Substitutions in a nanobody designed against a DUF4469 domain-containing protein

The target is a DUF4469 domain-containing protein from an Anaerolineales bacterium, or possibly one domain of it: MPIYYALFENNLTSDPDDYMAMVQPIGAADLDAIIERMIQQGSTVTKADTVSVLEDYFTTIENMLLEGMNVNTPMANFGTSIKGVFNGRTDSFNASRHQISATISPGTRLRNAIAQRAQPSKQEASKPTPNPLEYIDISSGTRNGILTPGSMGQIVGHRLKFKADDSNQGIFFIAANGTETRVTVIGRNMPADLMFMVPTGLNTGNYILEVRAAFASEDIRKGTLAAKLTVS

The starting nanobody, numbered sequentially rather than by an antibody scheme, is: QVQLVESGGGLVQAGGSLRLSCAASGSISSALGMGWYRQAPGKQRELVAAIFENGTPYYADSVKGRFTLSRDNAKNTVYLQMNSLKPEDTAVYYCNVYLDKPYWGQGTQVTVSS

The predicted pose of the binder on its target:
């Protein structure tokens, strides 16, 4: 039985090739589901007795921790901790500055079961796409409205960086008749920010702004600005 | 807030040269783009030359090979060297610098006589 995972970009770095894994659970089980499976697997005790024993187990762990003990079991190790900064050795616990918290860590049996028997299986994450959020016409300062041919433009958004030497990637203006014009003069090419020359040959009309880029796969992905842009 | 002041315009005969200067009241070293626009009577303002943060230049086809844009970050100044001037180059020339927003000068007149 596999443990499914998917890869996602690491938001703690700006490197687009740095990924981290997230486990993708096939479902979730609660205490009732555990008890029902125990009964199905041939337990000789009733459901009612099983519930009573488990409740006694929970209560006993709570009481032992509150009495100042650590509780170590094959599945989990239970303890307490205090959070907050103490100012010098004469300071003492103060509920406005400190908090007592429960702690739990995997027991030896649980750690060994996962380490020895887990079977990871990769799933495809939702594929990232360029996300242009805002267009700025630099000569007018207008946002998400005016497109001025032969002037400077700026796109702000996410995952915008592209390889300029690949003619399939870049910034495209798409006219109402479907004609595409690729931007050829790029001044800034960053994941959150593009600065460029708007092509001079754009006729009067409405345009779709589209960014095309390749990510970890070699597949080109496309993202469009929600607002249409107008050349007058 | 940044103020831009253009200078170096004037009257020149066809084939002559002029050098426009644009002095900024503050640092331009962090500009995302800067350049020169021009506007002839009865025409729309057009971009003549630009340079981006990464050093990439742009020149309109009508001036390519004749005009050269440069900058001096220590003096907070943008220059436009205009050679082989033609009557068609007659216009008011405006400096533009994009820092946190676009800033414009008031313009300098260039007149090229035949």
């Amino acid at each position: 039985m596999p443990i499914y995972y998917a890869l996602f970009e690491n938001n703690l770095t700006s490197d687009p090739d740095d990924y981290m894994a997230m486990v993708q659970p096939i479902g979730a089980a609660d205490l009732d589901a555990i008890i029902e499976r125990m009964i199905q697997q041939g337990s000789t005790v009733t459901k009612a007795d099983t519930v009573s024993v488990l409740e006694d187990y929970f209560t006993t762990i709570e009481n032992m921790l509150l009495e100042g003990m650590n509780v170590n079991t094959p599945m989990a190790n239970f303890g307490t901790s205090i959070k907050g900064v103490f100012n010098g050795r004469t300071d003492s616990f103060n509920a406005s500055r400190h908090q007592i918290s429960a702690t739990i860590s995997p027991g030896t049996r649980l750690r060994n079961a996962i380490a020895q028997r887990a079977q990871p299986s990769k799933q495809e994450a939702s594929k990232p796409t360029p996300n242009p959020l805002e267009y700025i016409d630099i000569s007018s300062g207008t946002r998400n409205g005016i497109l001025t041919p032969g002037s400077m433009g700026q796109i702000v958004g996410h995952r915008l960086k592209f390889k300029a030497d690949d003619s399939n990637q870049g910034i495209f203006f798409i006219a109402a008749n479907g004609t595409e014009t690729r931007v050829t003069v790029i001044g800034r090419n960053m994941p959150a920010d593009l600065m460029f020359m708007v092509p001079t040959g754009l006729n009067t009309g409405n345009y779709i702004l589209e960014v095309r880029a390749a990510f970890a796969s070699e597949d080109i992905r496309k993202g469009t600005l929600a607002a249409k842009l107008t050349v007058s | 807030q940044v103020q831009l002041v253009e200078s170096g315009g004037g009257l020149v005969q066809a084939g002559g040269s002029l050098r426009l200067s644009c002095a900024a009241s503050g640092s331009i070293s962090s500009a995302l783009g800067m350049g020169w626009y021009r506007q002839a009577p009865g025409k729309q303002r057009e971009l003549v030359a630009a340079i981006f943060e990464n050093g990439t230049p742009y020149y309109a086809d009508s001036v390519k090979g004749r005009f050269t844009l440069s900058r001096d970050n220590a003096k907070n100044t943008v220059y436009l060297q205009m050679n082989s001037l033609k009557p068609e180059d007659t216009a008011v020339y405006y400096c533009n610098v994009y820092l946190d927003k676009p800033y414009w000068g008031q313009g300098t007149q260039v007149t090229v006589s035949s």

Nothing here has been measured in the laboratory, and all structures and effects on binding are computational predictions.

Design 1 introduces p.Glu53Arg into CDR2 of the binder and gives a predicted loss in binding. Glu53 lies against target Arg188 and forms a salt bridge with it, whereas the variant cannot be placed reliably on the target. Replacing an attractive pair with two positive charges is the likely cause. The starting sequence remains the running best.

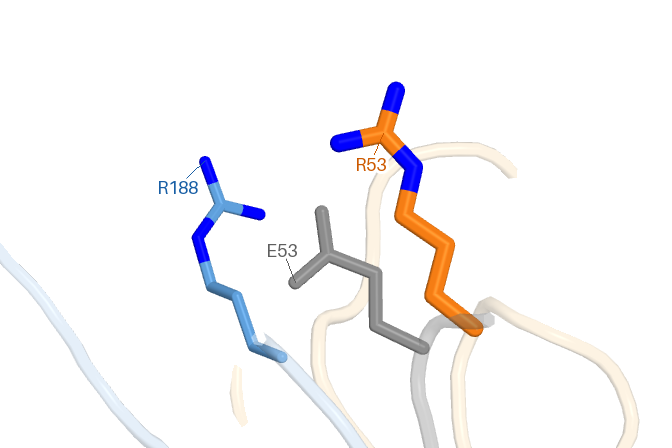
Binder p.Glu53Arg beside target Arg188, with the old side chain in gray, the new one in orange and the target in blue. Dashes in these pictures mark polar contacts in a single prediction; the text goes by what most predictions agree on, which may be fewer bonds.

Design 2, p.Asn96Asp in CDR3, also brings a predicted loss and is set aside. Asn96 only grazes target Met152, and aspartate makes similarly faint contact with target Ile138 and Met152. Because the two side chains are nearly the same size, the cost probably comes from placing a charge beside nonpolar groups that cannot compensate for displaced water.

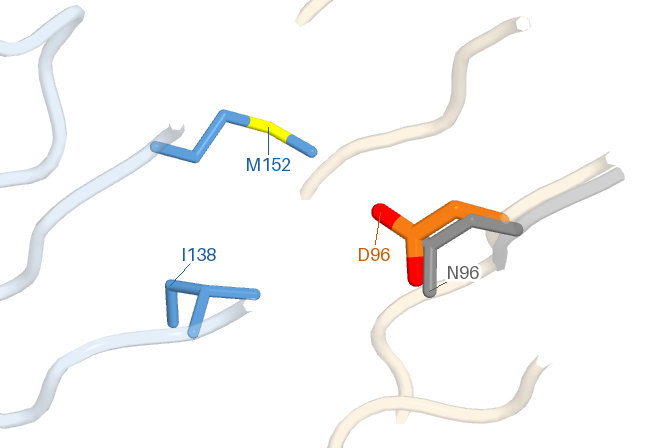
Binder p.Asn96Asp with target Ile138 and Met152.

Design 3 combines p.Phe52Ser in CDR2 with p.Tyr98Thr in CDR3, and the predicted loss is large. Phe52 covers target Met152, Gly187, Met195, Phe196 and Met197, while Tyr98 rests on target Ile138 and Met195 and hydrogen bonds to Gln154. With small polar groups replacing both rings, no dependable binding arrangement emerges. Lost nonpolar contact is a plausible reason, although the two effects cannot be separated, and neither substitution is kept.

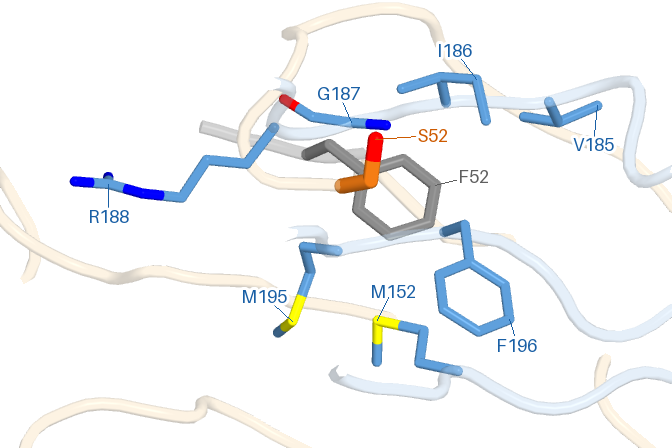
Binder p.Phe52Ser, overlaid on the earlier pose, with target residues including Met152, Gly187, Met195 and Phe196.

In design 4, p.Gly33Ala in CDR1 produces a predicted gain. Glycine brushes target Met152, and alanine extends this light contact to target Met195; elsewhere, binder Tyr37 loses its hydrogen bond to target Ser151. The added methyl group may fill a small space beside the methionines or make the loop less flexible. This design becomes the running best.

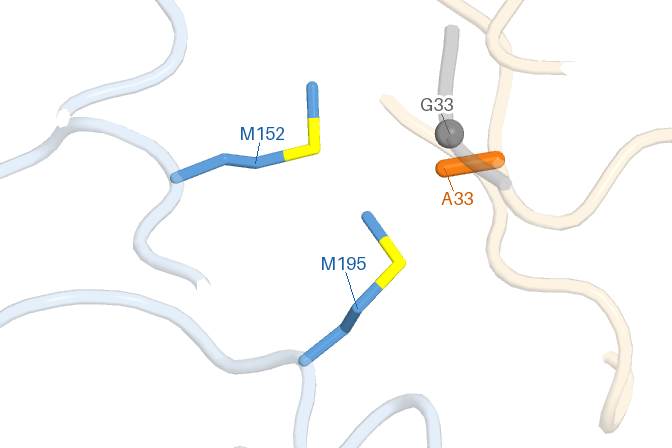
Binder p.Gly33Ala with target Met152 and Met195.

Design 5 changes the same position again, with p.Ala33Glu, and incurs a large predicted loss. Alanine sits at the edge of target Met152 and Met195, but with glutamate the placement of the whole binder becomes uncertain. This nonpolar spot seems to suit a methyl group and to reject a longer, charged side chain. Ala33 stays.

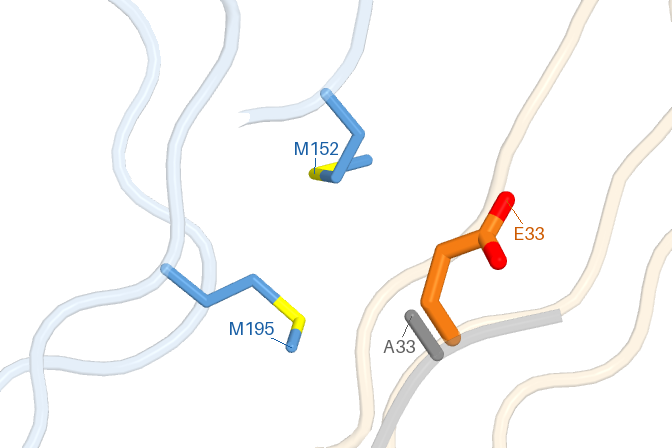
Binder p.Ala33Glu beside target Met152 and Met195.

With p.Tyr98Leu in CDR3, design 6 shows a predicted loss. Leucine preserves the contacts with target Ile138 and Met195 but cannot hydrogen bond to Gln154, and binder Leu32 also comes away from Met195. The return of the Tyr37 bond to target Ser151 and closer contact between binder Glu53 and target Arg188 do not make up the difference. With several contacts shifting, the loss cannot be assigned to the missing hydrogen bond alone. Tyr98 is retained.

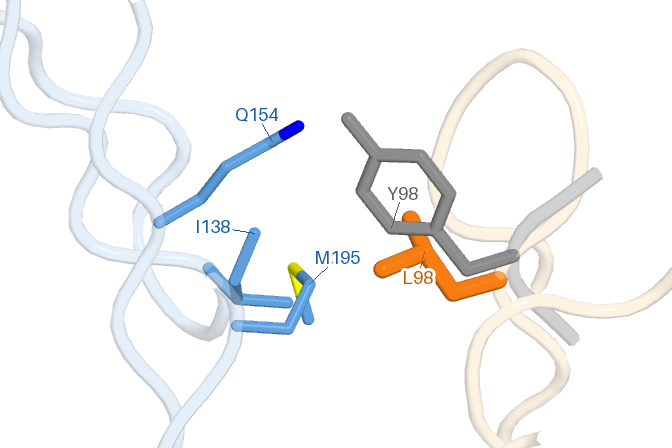
Binder p.Tyr98Leu with target Ile138, Gln154 and Met195.

Design 7 carries p.Thr56His in CDR2, and the result is a predicted loss. Thr56 lightly touches target Val185 and Ile186, whereas histidine finds no lasting partner, and nearby binder Asn54 no longer rests against target Gly187. The bulkier ring may disturb how CDR2 meets this stretch of the target. The running best is unchanged.

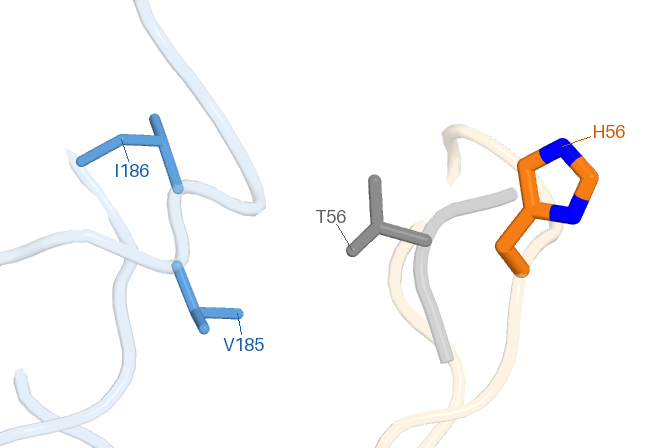
Binder p.Thr56His with target Val185 and Ile186.

At the same site, p.Thr56Asn in design 8 leads to a large predicted loss. Asparagine replaces the light threonine contacts with a hydrogen bond to the backbone of target Ile186. Binder Tyr37 regains its bond to target Ser151 and binder Glu53 settles against target Arg188, but binder Phe52 loses contact with target Met197. A shift in CDR2 may be responsible, although the contacts do not explain the size of the loss. Thr56 is kept.

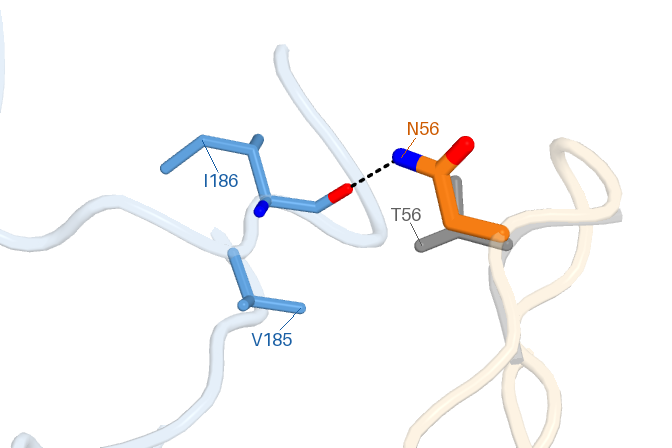
Binder p.Thr56Asn beside target Val185 and Ile186.

Design 9, p.Tyr98Lys, leaves predicted binding essentially unchanged. Like tyrosine, lysine lies against target Ile138 and hydrogen bonds to Gln154, though it gives up the contact with Met195. The bond from binder Tyr37 to target Ser151 also reappears. A hydrocarbon stem with a polar tip can apparently stand in for the ring, but it offers no advantage and is not carried forward.

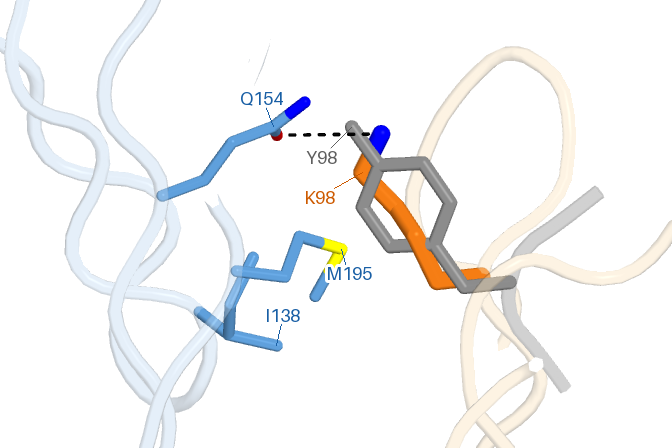
Binder p.Tyr98Lys with target Ile138, Gln154 and Met195.

Design 10 shortens an acidic side chain in CDR2 through p.Glu53Asp, giving a predicted loss. The salt bridge to target Arg188 survives, and binder Tyr37 again bonds to target Ser151, but binder Asn54 loses its hydrogen bond to the backbone of target Ile186. Reaching the arginine with one less methylene group may pull the neighboring residue out of position. Glu53 therefore remains.

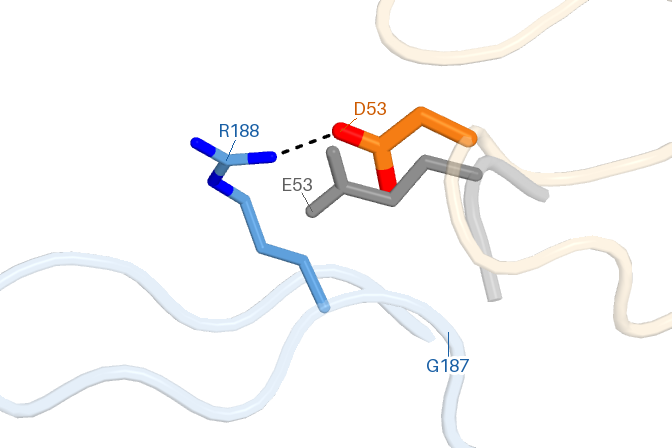
Binder p.Glu53Asp with target Gly187 and Arg188.

In design 11, p.Phe52Leu causes a large predicted loss and is discarded. The phenylalanine ring spans target Met152, Gly187 and Met195 through Phe196 to Met197, while the leucine variant yields no trustworthy model of the complex. Since leucine is also hydrophobic, the site appears to need the breadth and flatness of an aromatic ring, which generally pairs well with methionine and can lie close over glycine.

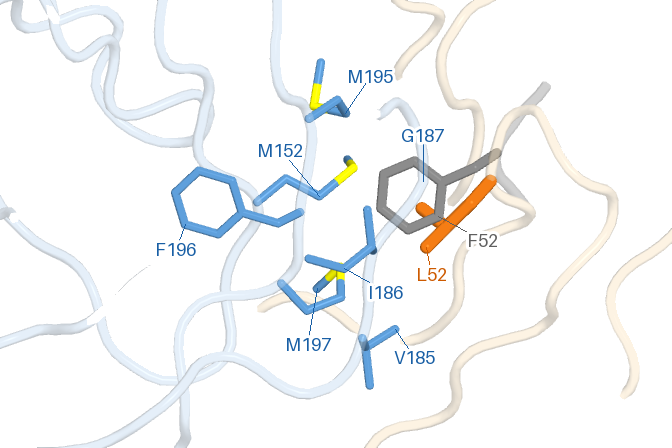
Binder p.Phe52Leu with target residues including Met152, Gly187, Met195, Phe196 and Met197.

Design 12 places p.Leu32Asn in CDR1, and a predicted loss follows. In the running best, Leu32 leans on target Arg188 and Met195. Asparagine keeps both contacts and adds a hydrogen bond to Arg188. That bond may not repay the cost of stripping water from an amide, and leucine is probably the better match for methionine. Leu32 is retained.

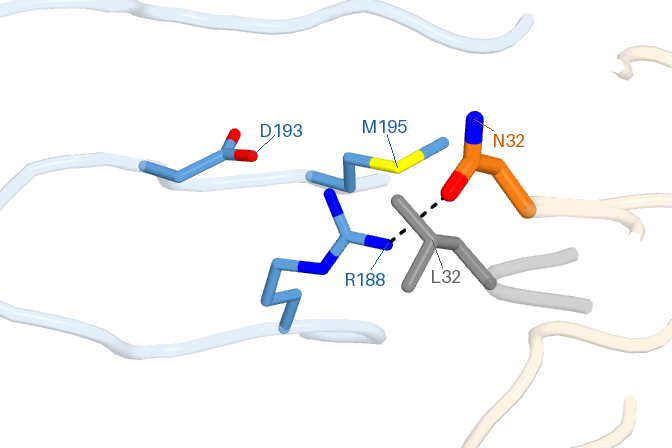
Binder p.Leu32Asn with target Arg188, Asp193 and Met195.

For design 13, p.Tyr58Ile in CDR2 yields a predicted gain. Tyrosine contacts target Met197, and isoleucine reaches both Met197 and Val185. The surrounding contacts rearrange, as binder Ala50 meets target Met152 while binder Leu47 and Phe52 withdraw from Met197. A compact, branched side chain seems to fit this nonpolar surface more closely. The design, carrying Ala33 and Ile58, becomes the running best.

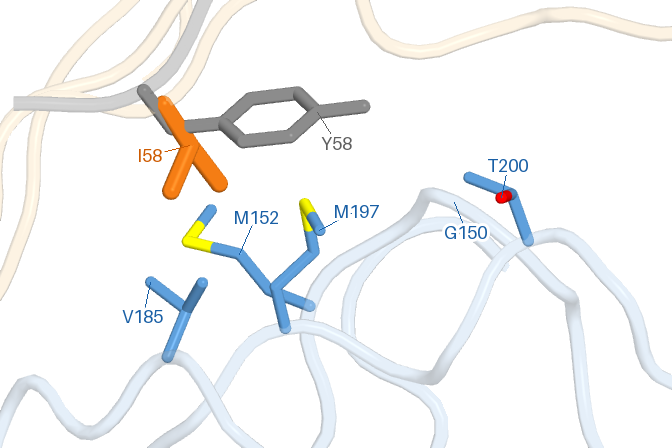
Binder p.Tyr58Ile with target Gly150, Met152, Val185, Met197 and Thr200.

Design 14 pairs p.Asn96Gly with p.Asp100Gly, both in CDR3, for a predicted gain. Asn96 only skims target Ile138 and Met152, and neither Asp100 nor either glycine has a persistent target contact. The new contact lies elsewhere, between binder Ile58 and target Met152. Removing the side chains may let the binder settle more closely, but the effect appears indirect and cannot be credited to either substitution alone. Both enter the running best.

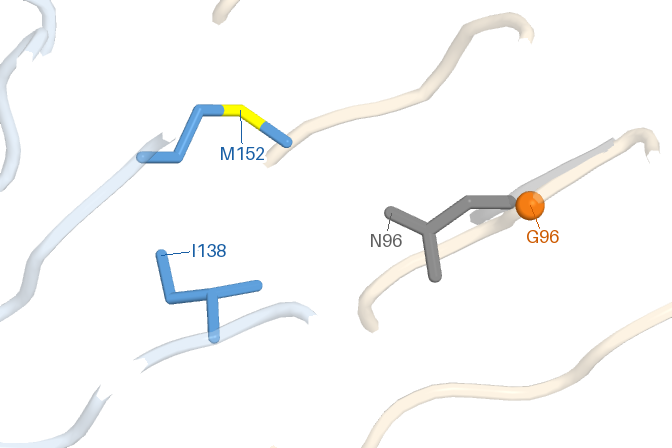
Binder p.Asn96Gly with target Ile138 and Met152.

Design 15 introduces p.Tyr98Val, with no appreciable change in predicted binding. Valine holds on to target Ile138 and Met195 but loses both the close contact and the hydrogen bond with Gln154. Meanwhile, binder Tyr37 bonds to the backbone of target Met152, and binder Glu53 and Trp104 press against target Arg188 and Ile138, respectively. These contacts may compensate, suggesting that the Gln154 bond is dispensable, at least in this background. The running best keeps Tyr98.

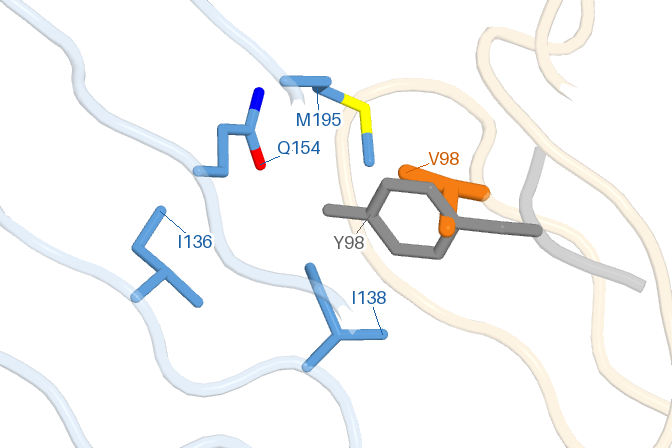
Binder p.Tyr98Val with target Ile136, Ile138, Gln154 and Met195.

The best design overall is design 14, which combines p.Gly33Ala, p.Tyr58Ile, p.Asn96Gly and p.Asp100Gly. It shows a large predicted gain over the starting nanobody, and its interface is modelled with confidence.

Its sequence is: QVQLVESGGGLVQAGGSLRLSCAASGSISSALAMGWYRQAPGKQRELVAAIFENGTPIYADSVKGRFTLSRDNAKNTVYLQMNSLKPEDTAVYYCGVYLGKPYWGQGTQVTVSS

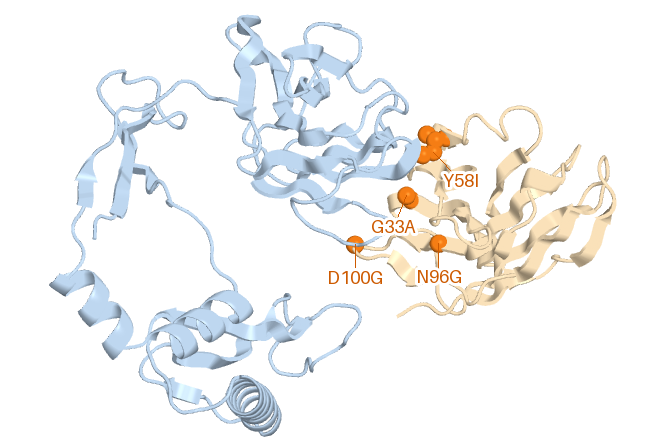
The final complex, with the target in pale blue, the binder in pale orange and the side chains that differ from the start as orange spheres.

Against this target, the predictions favor close nonpolar coverage of the strands bearing Met152, Met195 and Met197. On the binder, that means an aromatic ring at position 52, a branched aliphatic side chain at 58, leucine at 32 and a small alanine at 33, supported by Ala50 and the framework residues Tyr37, Leu47 and Trp104. Binder position 98 is more tolerant: tyrosine, lysine and valine all reach target Ile138 and fare similarly where compared, although the loss with leucine shows that this contact is not sufficient.

The favored polar contacts come from binder Glu53, whose charge and length both appear to suit target Arg188, and from binder Asn54, which bonds to the target backbone at Ile186 and Gly187. The predictions also prefer threonine at binder position 56 and the pair of glycines at 96 and 100. They disfavor acidic side chains at 33 and 96, a positive charge at 53 and removal of the ring at 52. An added hydrogen bond is not by itself a reason to accept a substitution, since asparagine at either 32 or 56 forms one and still gives a predicted loss.